# Reading a minibinder interface on an L-xylulose reductase-like protein

An arginine in a surface loop is the landmark of this site. Just beyond it the target chain runs into a β-strand, flanked by helices with largely hydrophobic faces. The target is an L-xylulose reductase-like protein from the clam Mercenaria mercenaria, and the binder is a 67-residue minibinder.

Target sequence: MEVPKDYLDKIVGANLFGTINAIQIIGSKMIAAKRPGSIVNVSSLVSLQAIPEYLPYTVTKCGVDMVTKQFALELGSRNIRVNSINPTLVLTENIKNFLASGDTRDKTFIERTPLQRAAEVREIVNPILYLLSDYSSMVSGTTNVIDGGLMSSIWLKW

Starting binder: ERIEIGPNIVVEREGNIWSLTARGDDDDGRPDYAYMTTSADDDDDEDEDNKRLVVAVARRLLELRRQ

Structure prediction before any mutation:
Amino acid sequence: MEVPKDYLDKIVGANLFGTINAIQIIGSKMIAAKRPGSIVNVSSLVSLQAIPEYLPYTVTKCGVDMVTKQFALELGSRNIRVNSINPTLVLTENIKNFLASGDTRDKTFIERTPLQRAAEVREIVNPILYLLSDYSSMVSGTTNVIDGGLMSSIWLKW
Amino acid sequence: ERIEIGPNIVVEREGNIWSLTARGDDDDGRPDYAYMTTSADDDDDEDEDNKRLVVAVARRLLELRRQ
């Protein structure tokens, strides 16, 4: 299996280099303002588990997880926290359409998820708000899986 | 594309990144917040979904700041 170089360069540039550059710009502004801060990056479930045909996406999202740890380390003394979320399938209008069309990949994710459903948009927004807020003031450098239990087991059927 | 959701709360797209920045305020101790997500390639559906998520977070932050 082979990934075209131009596609590889494009995905690495967008997901990984883009994230690094954005945090450097935003972090520098926070440092200059001398205010505490919180940065949340979006990673993915697939930063933690390979799925067929998802290269280079999986590798770039793994890189985002390490970017989170590195900037949490370097920005911590300025009272700036950095965390990432690693969501599963989110029930957007596009995903609802794919499920109605009979797409089997999305159905497989749901069937293998202990909570037996995709995440609602609200269920992704709320953890982001938690990670931004004072309620998570000691949480930094973390990768936060939001997957309905999918990654915690091989198969949970009792 | 740039969208001002409220005072000091901006959603913008640069390249494949949708980002939210919410600037703090020294007078009331508000911290700076940032949230960012990327779209793979020029996938218009993923990009629109990412935009909607970023805007949803920004609107919730605006509501919380008004309280």

The arginine is target R35, and the strand includes target S38 to V42. The starting binder pairs its fourth strand with this one through backbone hydrogen bonds at D32, A34 and M36. Its acidic loop lies beside target R35, and its helix rests against target V125, I128, L129 and L132.

Every structure and outcome here is a computed prediction, not a laboratory measurement. Each variant is compared with the reference, meaning the best design so far, and all substitutions are in the binder.

## The paired strand and the loop at target R35

In comparison to the starting design, the binder carrying T37Q shows a predicted gain in affinity. Binder T37 simply leans on target V42. Binder Q37 lies against target T19, hydrogen bonds to target N41, and pairs its backbone with target V40 and V42. The strand pairing slides by one residue, so that binder Y33, Y35 and Q37 now hold it, and Y33 turns toward target I26 and A33. Glutamine's long, polar side chain plausibly favors this register by reaching the asparagine. T37Q is carried forward in the new reference.

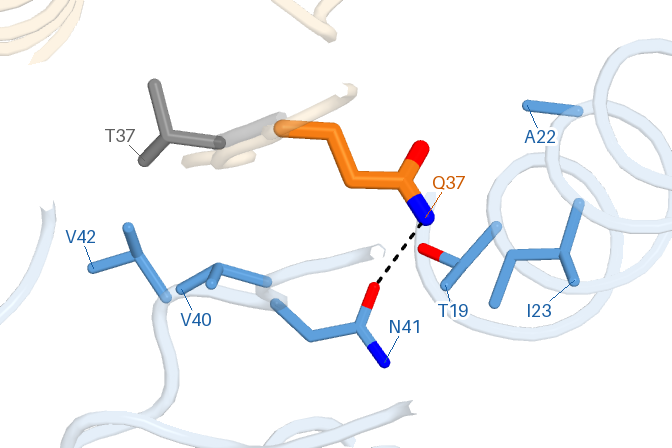
T37Q beside target T19, V40, N41 and V42, with the old side chain in gray, the new one in orange and target residues in blue. The close-ups each come from a single predicted structure, whose polar contacts are dashed; the description keeps to bonds found in a majority of the models.

The D25L variant is predicted to bind about as strongly as the reference, which is therefore kept. Aspartate and leucine at this binder loop position both only graze target R35, so the charge here seems to matter little.

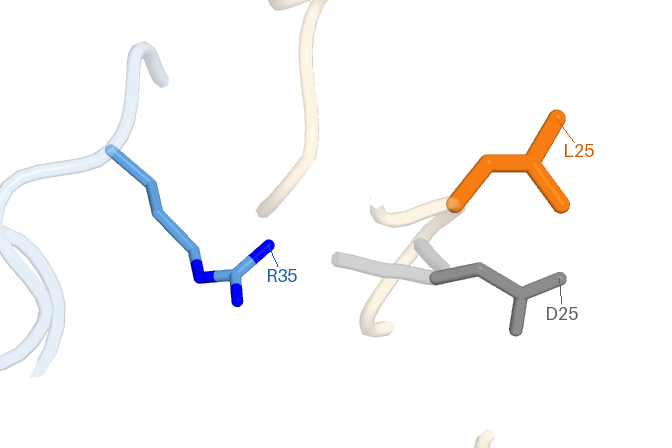
D25L with target R35.

When D26E is introduced, predicted binding is left essentially unchanged. Binder D26 has a hydrogen bond to target R35 involving the backbone, whereas the longer glutamate forms a salt bridge with it. Binder R23 also comes close to that arginine, and repulsion between the two may offset the new attraction.

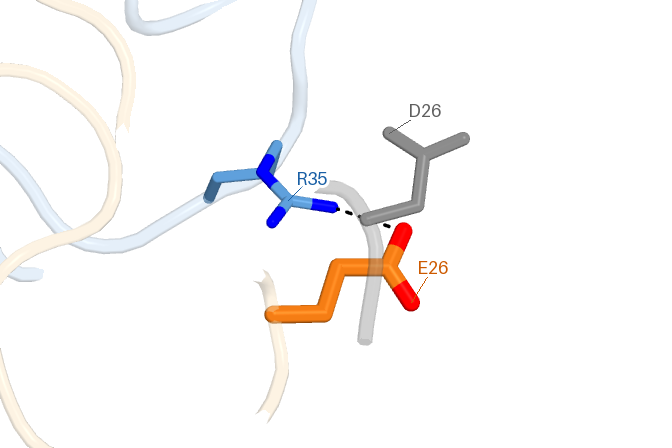
D26E with target R35.

Predicted binding after I17V+D25E is, tentatively, unchanged. Binder I17, on the third strand, touches target G18, and the shorter valine loses that contact. Binder E25 has no lasting partner either. Both positions appear peripheral.

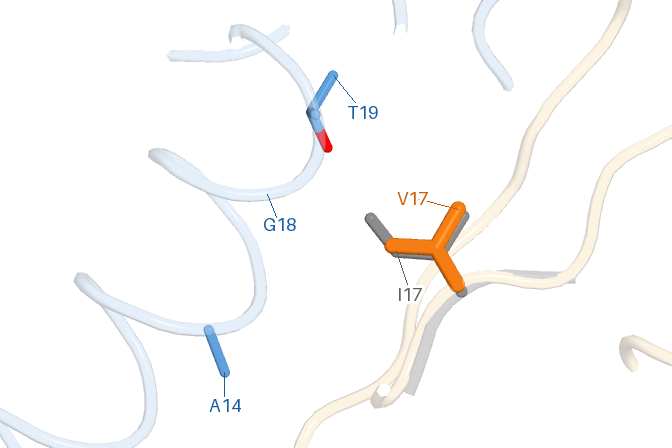
I17V near target A14, G18 and T19.

## The binder's helix and the loop leading into it

Relative to the reference, the binder carrying R60I+L61M shows no real change in predicted affinity. Helix position 60 trades contact with target V125 for target L129. Binder L61 rests on target L129, while methionine only brushes target L129 and L132. This stretch of helix seems able to rearrange its hydrophobic contacts at little cost.

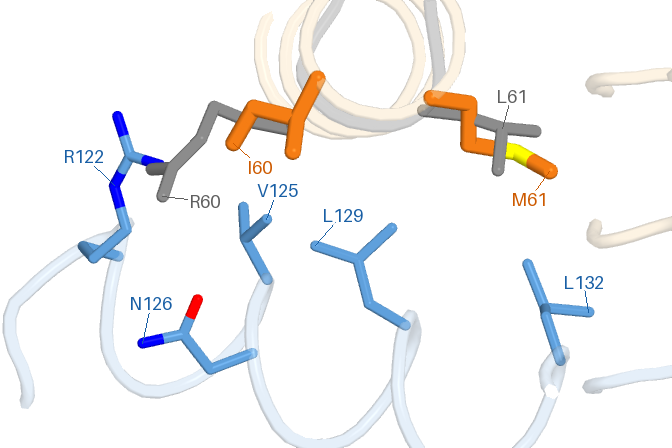
R60I+L61M facing target V125, L129 and L132.

The L53W variant is expected to bind less strongly. Binder L53 sits against target I124, and tryptophan keeps that contact while also reaching target P87 and V90. Elsewhere, binder D32 leaves target P36 and binder D41 leaves target Y57. The added contacts do not explain the loss, though the rigid indole may be too bulky for the helix to sit comfortably.

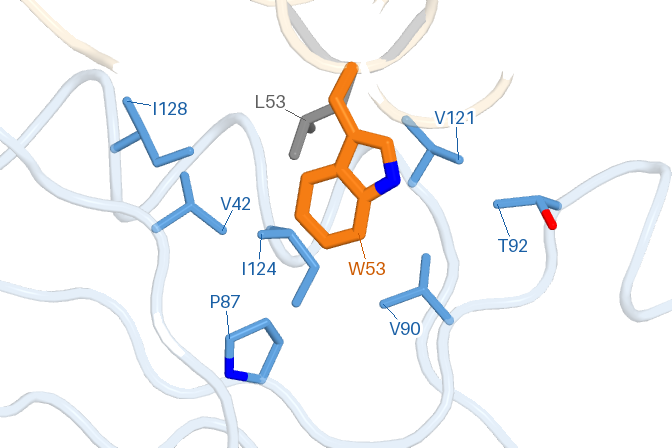
L53W among target P87, V90 and I124.

With D41N+E46V in the reference, modelled binding stays essentially the same. Binder D41, in the loop before the helix, lies against target I11 and Y57, whereas asparagine just skims target N15. Valine gives up the hydrogen bond from binder E46 to target Y57. These contacts with the tyrosine look dispensable.

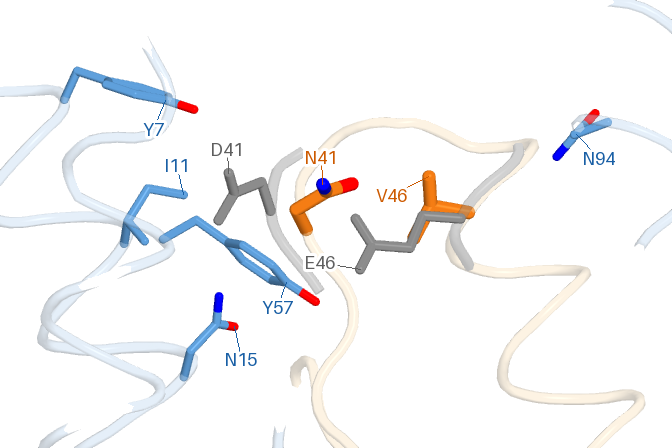
D41N+E46V near target I11, N15 and Y57.

## Across the strand, loops and helix

Computed binding after Y35F is about the same. Binder Y35 lies against target I26 and I39 and pairs its backbone with target S38 and V40. Phenylalanine preserves all of this and also touches target A22. In such nonpolar surroundings the ring appears to be what counts, and the hydroxyl is optional.

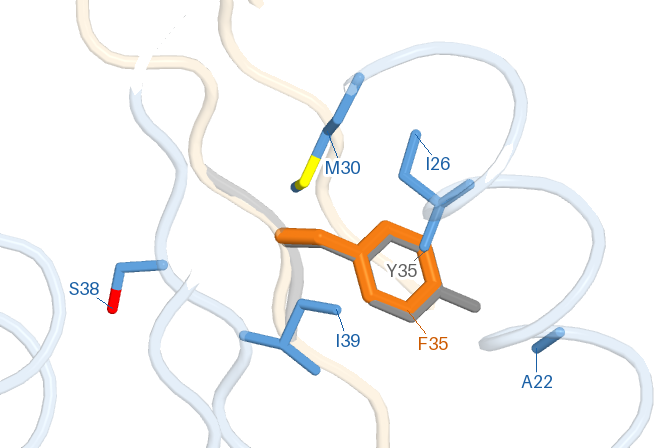
Y35F beside target A22, I26 and I39.

In comparison to the reference, the binder carrying D28E+D32Q shows no appreciable change in expected affinity. Binder loop position 28 goes from a glancing contact with target R35 to no steady contact. Neutral glutamine gives up the salt bridge between binder D32 and target R35, and only grazes target R35 and P36. An exposed ion pair competes with water, which may be why this one is worth so little.

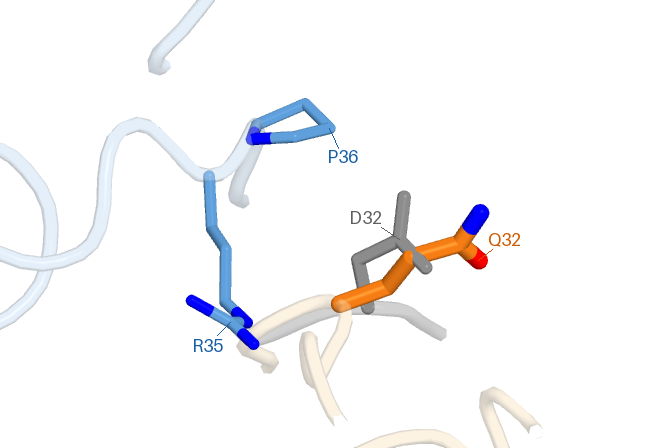
D32Q with target R35 and P36.

The A40L+V57F variant is predicted to bind far less strongly. At binder loop position 40, a backbone hydrogen bond to target N15 gives way to leucine contact with target Y57. Binder V57 fits against target V125 and I128, and phenylalanine spreads onto target L129 and L132 as well. The binder moves on the target, and its Y33 loses target I26 and M30. A large ring wedged under the helix could cause this, but the two substitutions cannot be separated here.

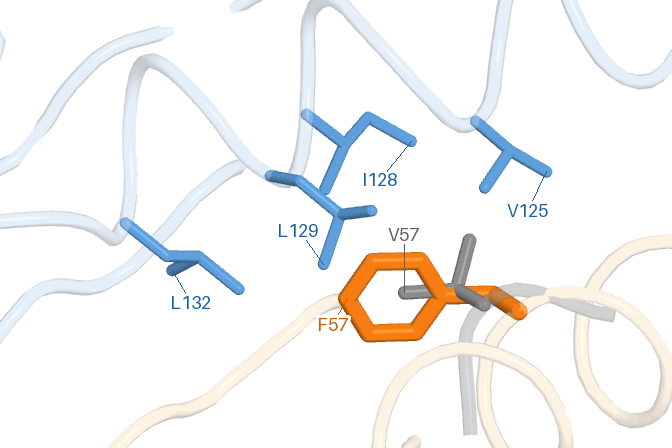
V57F facing target V125, I128, L129 and L132.

When D41L+R60A is introduced, predicted binding is left much as it was. Leucine meets target I11 and Y57 just as binder D41 does. At binder position 60, alanine touches target L129 in place of V125. Neither original charge seems necessary, and the salt bridge from binder D32 to target R35 again disappears without evident cost.

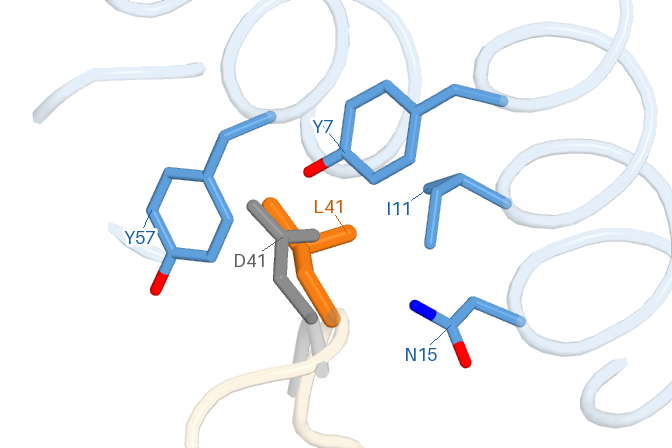
D41L near target I11 and Y57.

After Y33F+D49S, modelled binding appears unchanged. Binder F33 keeps the tyrosine's contacts with target I26, K29, M30 and A33, along with its backbone bonds to target P36 and S38. Serine loses the hydrogen bonds from binder D49 to target T92 and N94, and only skims T92. The ring seems sufficient at position 33, while the polar contacts at position 49 seem expendable.

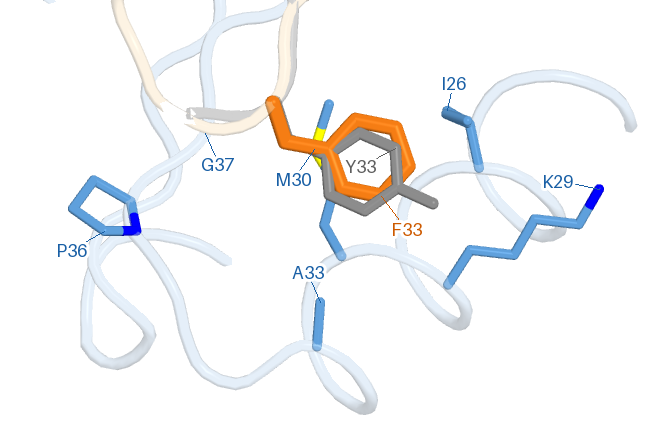
Y33F against target I26, K29, M30 and A33.

Set against the reference, the binder carrying D26E+E46A shows no clear change in predicted affinity. This time binder E26 merely brushes target R35, so the salt bridge seen earlier is not dependable. Alanine removes the hydrogen bond from binder E46 to target Y57, as valine did, with a similarly neutral result.

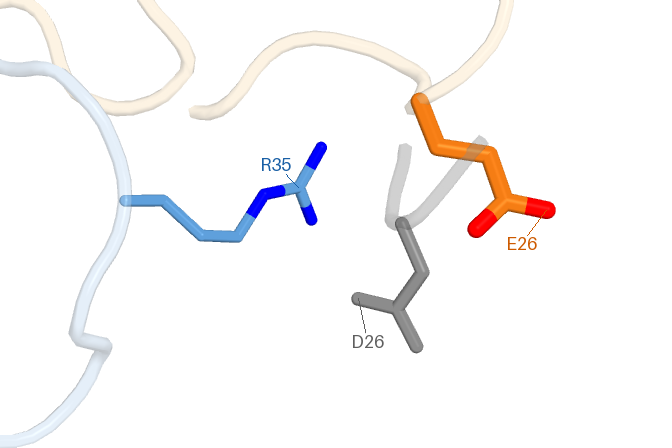
D26E beside target R35.

## The two faces of the paired strand

The Y33N+L61E variant is expected to bind less strongly. Binder N33 loses the tyrosine's contacts with target I26, K29, M30 and A33, as well as its backbone pairing, and touches target L132 instead. Binder E61 puts a charge where leucine meets target L129, and the contact becomes faint. Both substitutions bring polar groups to hydrophobic surfaces, so either may contribute.

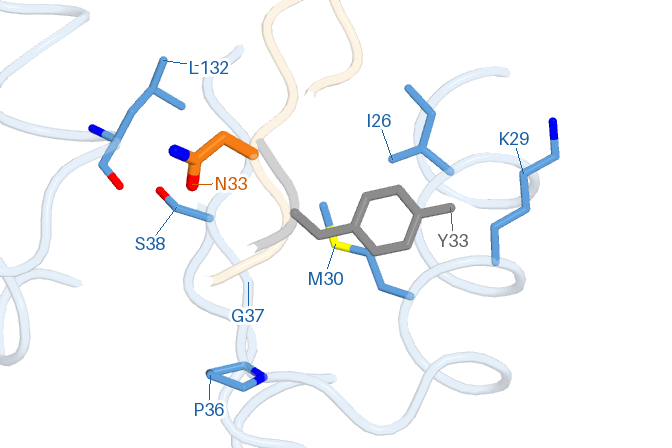
Y33N near target I26, M30, S38 and L132.

When Y33F+M36H is introduced, predicted binding is weakened. Binder M36 lies against target V40 and I128, but histidine turns toward target A22 and pairs its backbone with target V40. Binder F33 leaves the target I26 patch for L132, and the binder settles into an arrangement resembling the starting register. Since Y33F is tolerated alongside D49S, suspicion falls on the more polar histidine, although M36H is not tested alone.

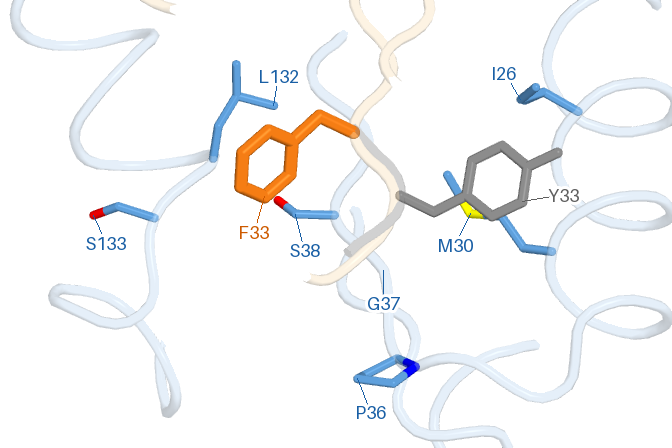
Y33F with target I26, M30 and L132.

Predicted binding after A34Y+T38N is, tentatively, unchanged. Binder position 34 stays against target L132, and position 38 stays against target V42. There is apparently room for a large ring at 34, but filling it brings no clear benefit.

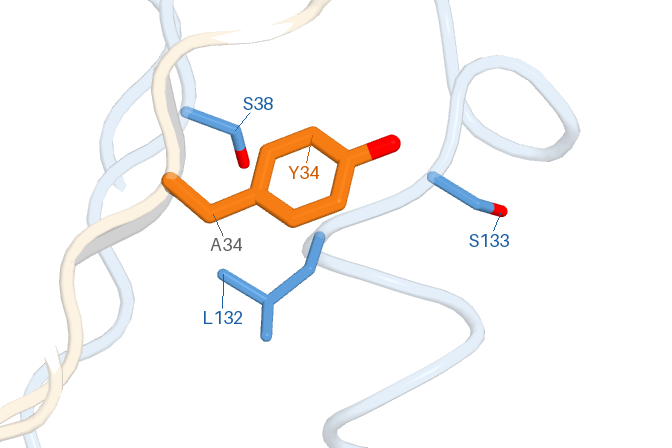
A34Y beside target S38, L132 and S133.

## The helix face and the strand's C-terminal end

In comparison to the reference, the binder carrying L64V shows no real change in computed affinity. Binder L64, near the end of the helix, only grazes target L129, and valine has no steady contact. The position seems to lie beyond the useful interface.

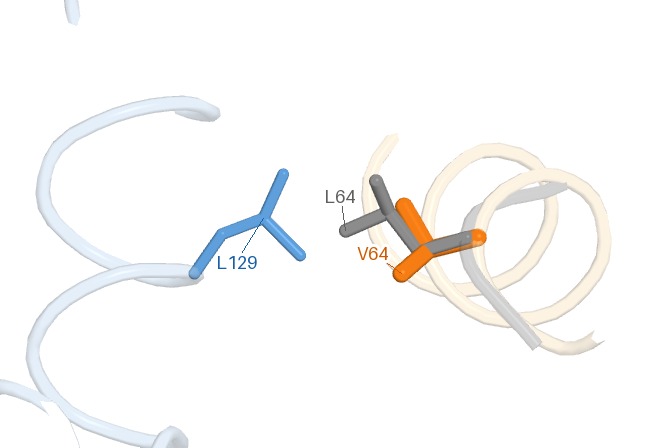
L64V near target L129.

The V57W variant is predicted to bind far less strongly. Tryptophan keeps binder V57's contacts with target V125 and I128 and extends to target V42. The binder is displaced, and its Y33 loses both its contact with target A33 and its backbone bond to target P36. This single substitution suggests that bulk under the helix disturbs the strand pairing, and it makes V57F the likelier cause of the loss with A40L+V57F.

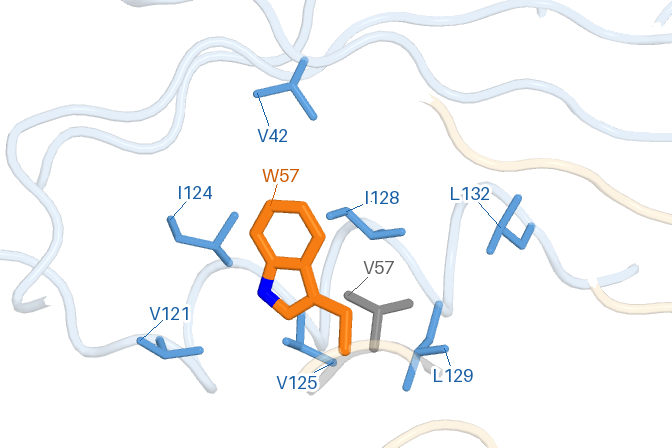
V57W among target V42, V125 and I128.

When S39D+D44E is introduced, predicted binding is improved. Binder S39, at the end of the paired strand, touches target N15 and has a backbone hydrogen bond with target K61. Aspartate forms a salt bridge with that lysine, while neither residue at binder position 44 has a steady target contact. Nearby, binder E46 gains a hydrogen bond to target N94 as binder D45 and D49 lose theirs. The salt bridge is the most direct explanation, although the substitutions are not separated and glutamate may also stabilize the helix. Both are carried forward.

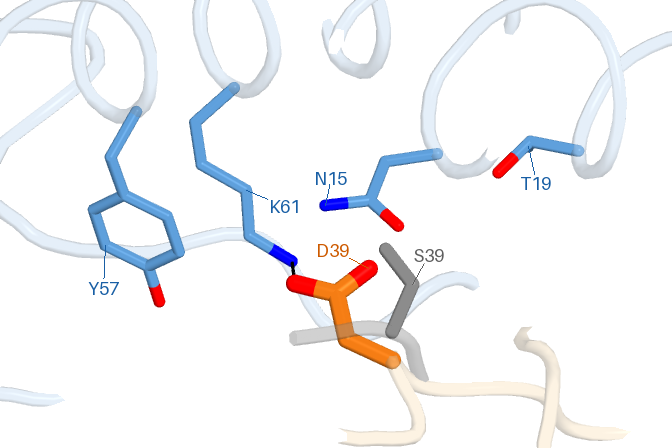
S39D with target N15, Y57 and K61.

## The assembled interface

The best design overall is T37Q+S39D+D44E. It is predicted to bind far better than the starting binder, and its interface is modelled with confidence.

Final binder: ERIEIGPNIVVEREGNIWSLTARGDDDDGRPDYAYMQTDADDDEDEDEDNKRLVVAVARRLLELRRQ

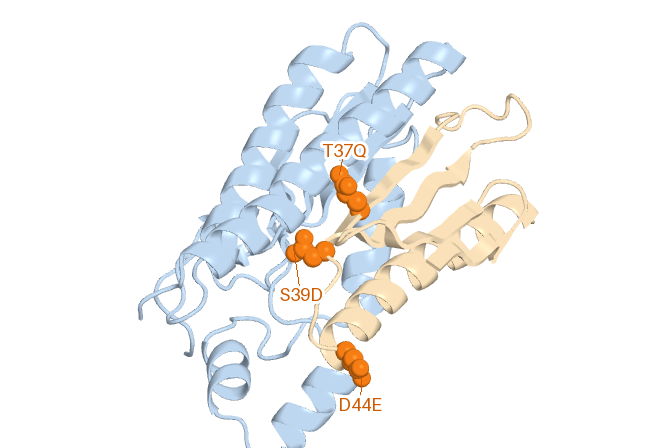
The final complex, with the target in pale blue, the binder in pale orange and the side chains that differ from the start as orange spheres.

## What the target asks of a binder

The predictions favor a strand paired with target P36 to V42 through the backbones of binder positions 33, 35 and 37. Aromatic rings, either tyrosine or phenylalanine, suit positions 33 and 35 beside target I26. Glutamine at 37 reaches target N41, and an aspartate at 39 can meet target K61. On the other face of the strand, a flexible hydrophobic residue such as methionine appears to suit position 36, against target V40 and I128.

Along the binder's helix, the predictions favor modest aliphatic side chains: leucine at 53 against target I124, valine at 57 against target V125 and I128, and leucine or methionine at 61 near target L129. Large aromatics at 53 and especially 57 are best avoided, even though they touch more of the target. Polar replacements at 33, 36 and 61 also call for caution, though each is seen only alongside another substitution.

Target R35, for all its prominence, offers no predicted reward for the changes tried around it, and binder positions 41, 46, 49, 60 and 64 are similarly forgiving. What the predictions favor most is a well-registered strand, with a helix whose side chains are small enough to leave it in place.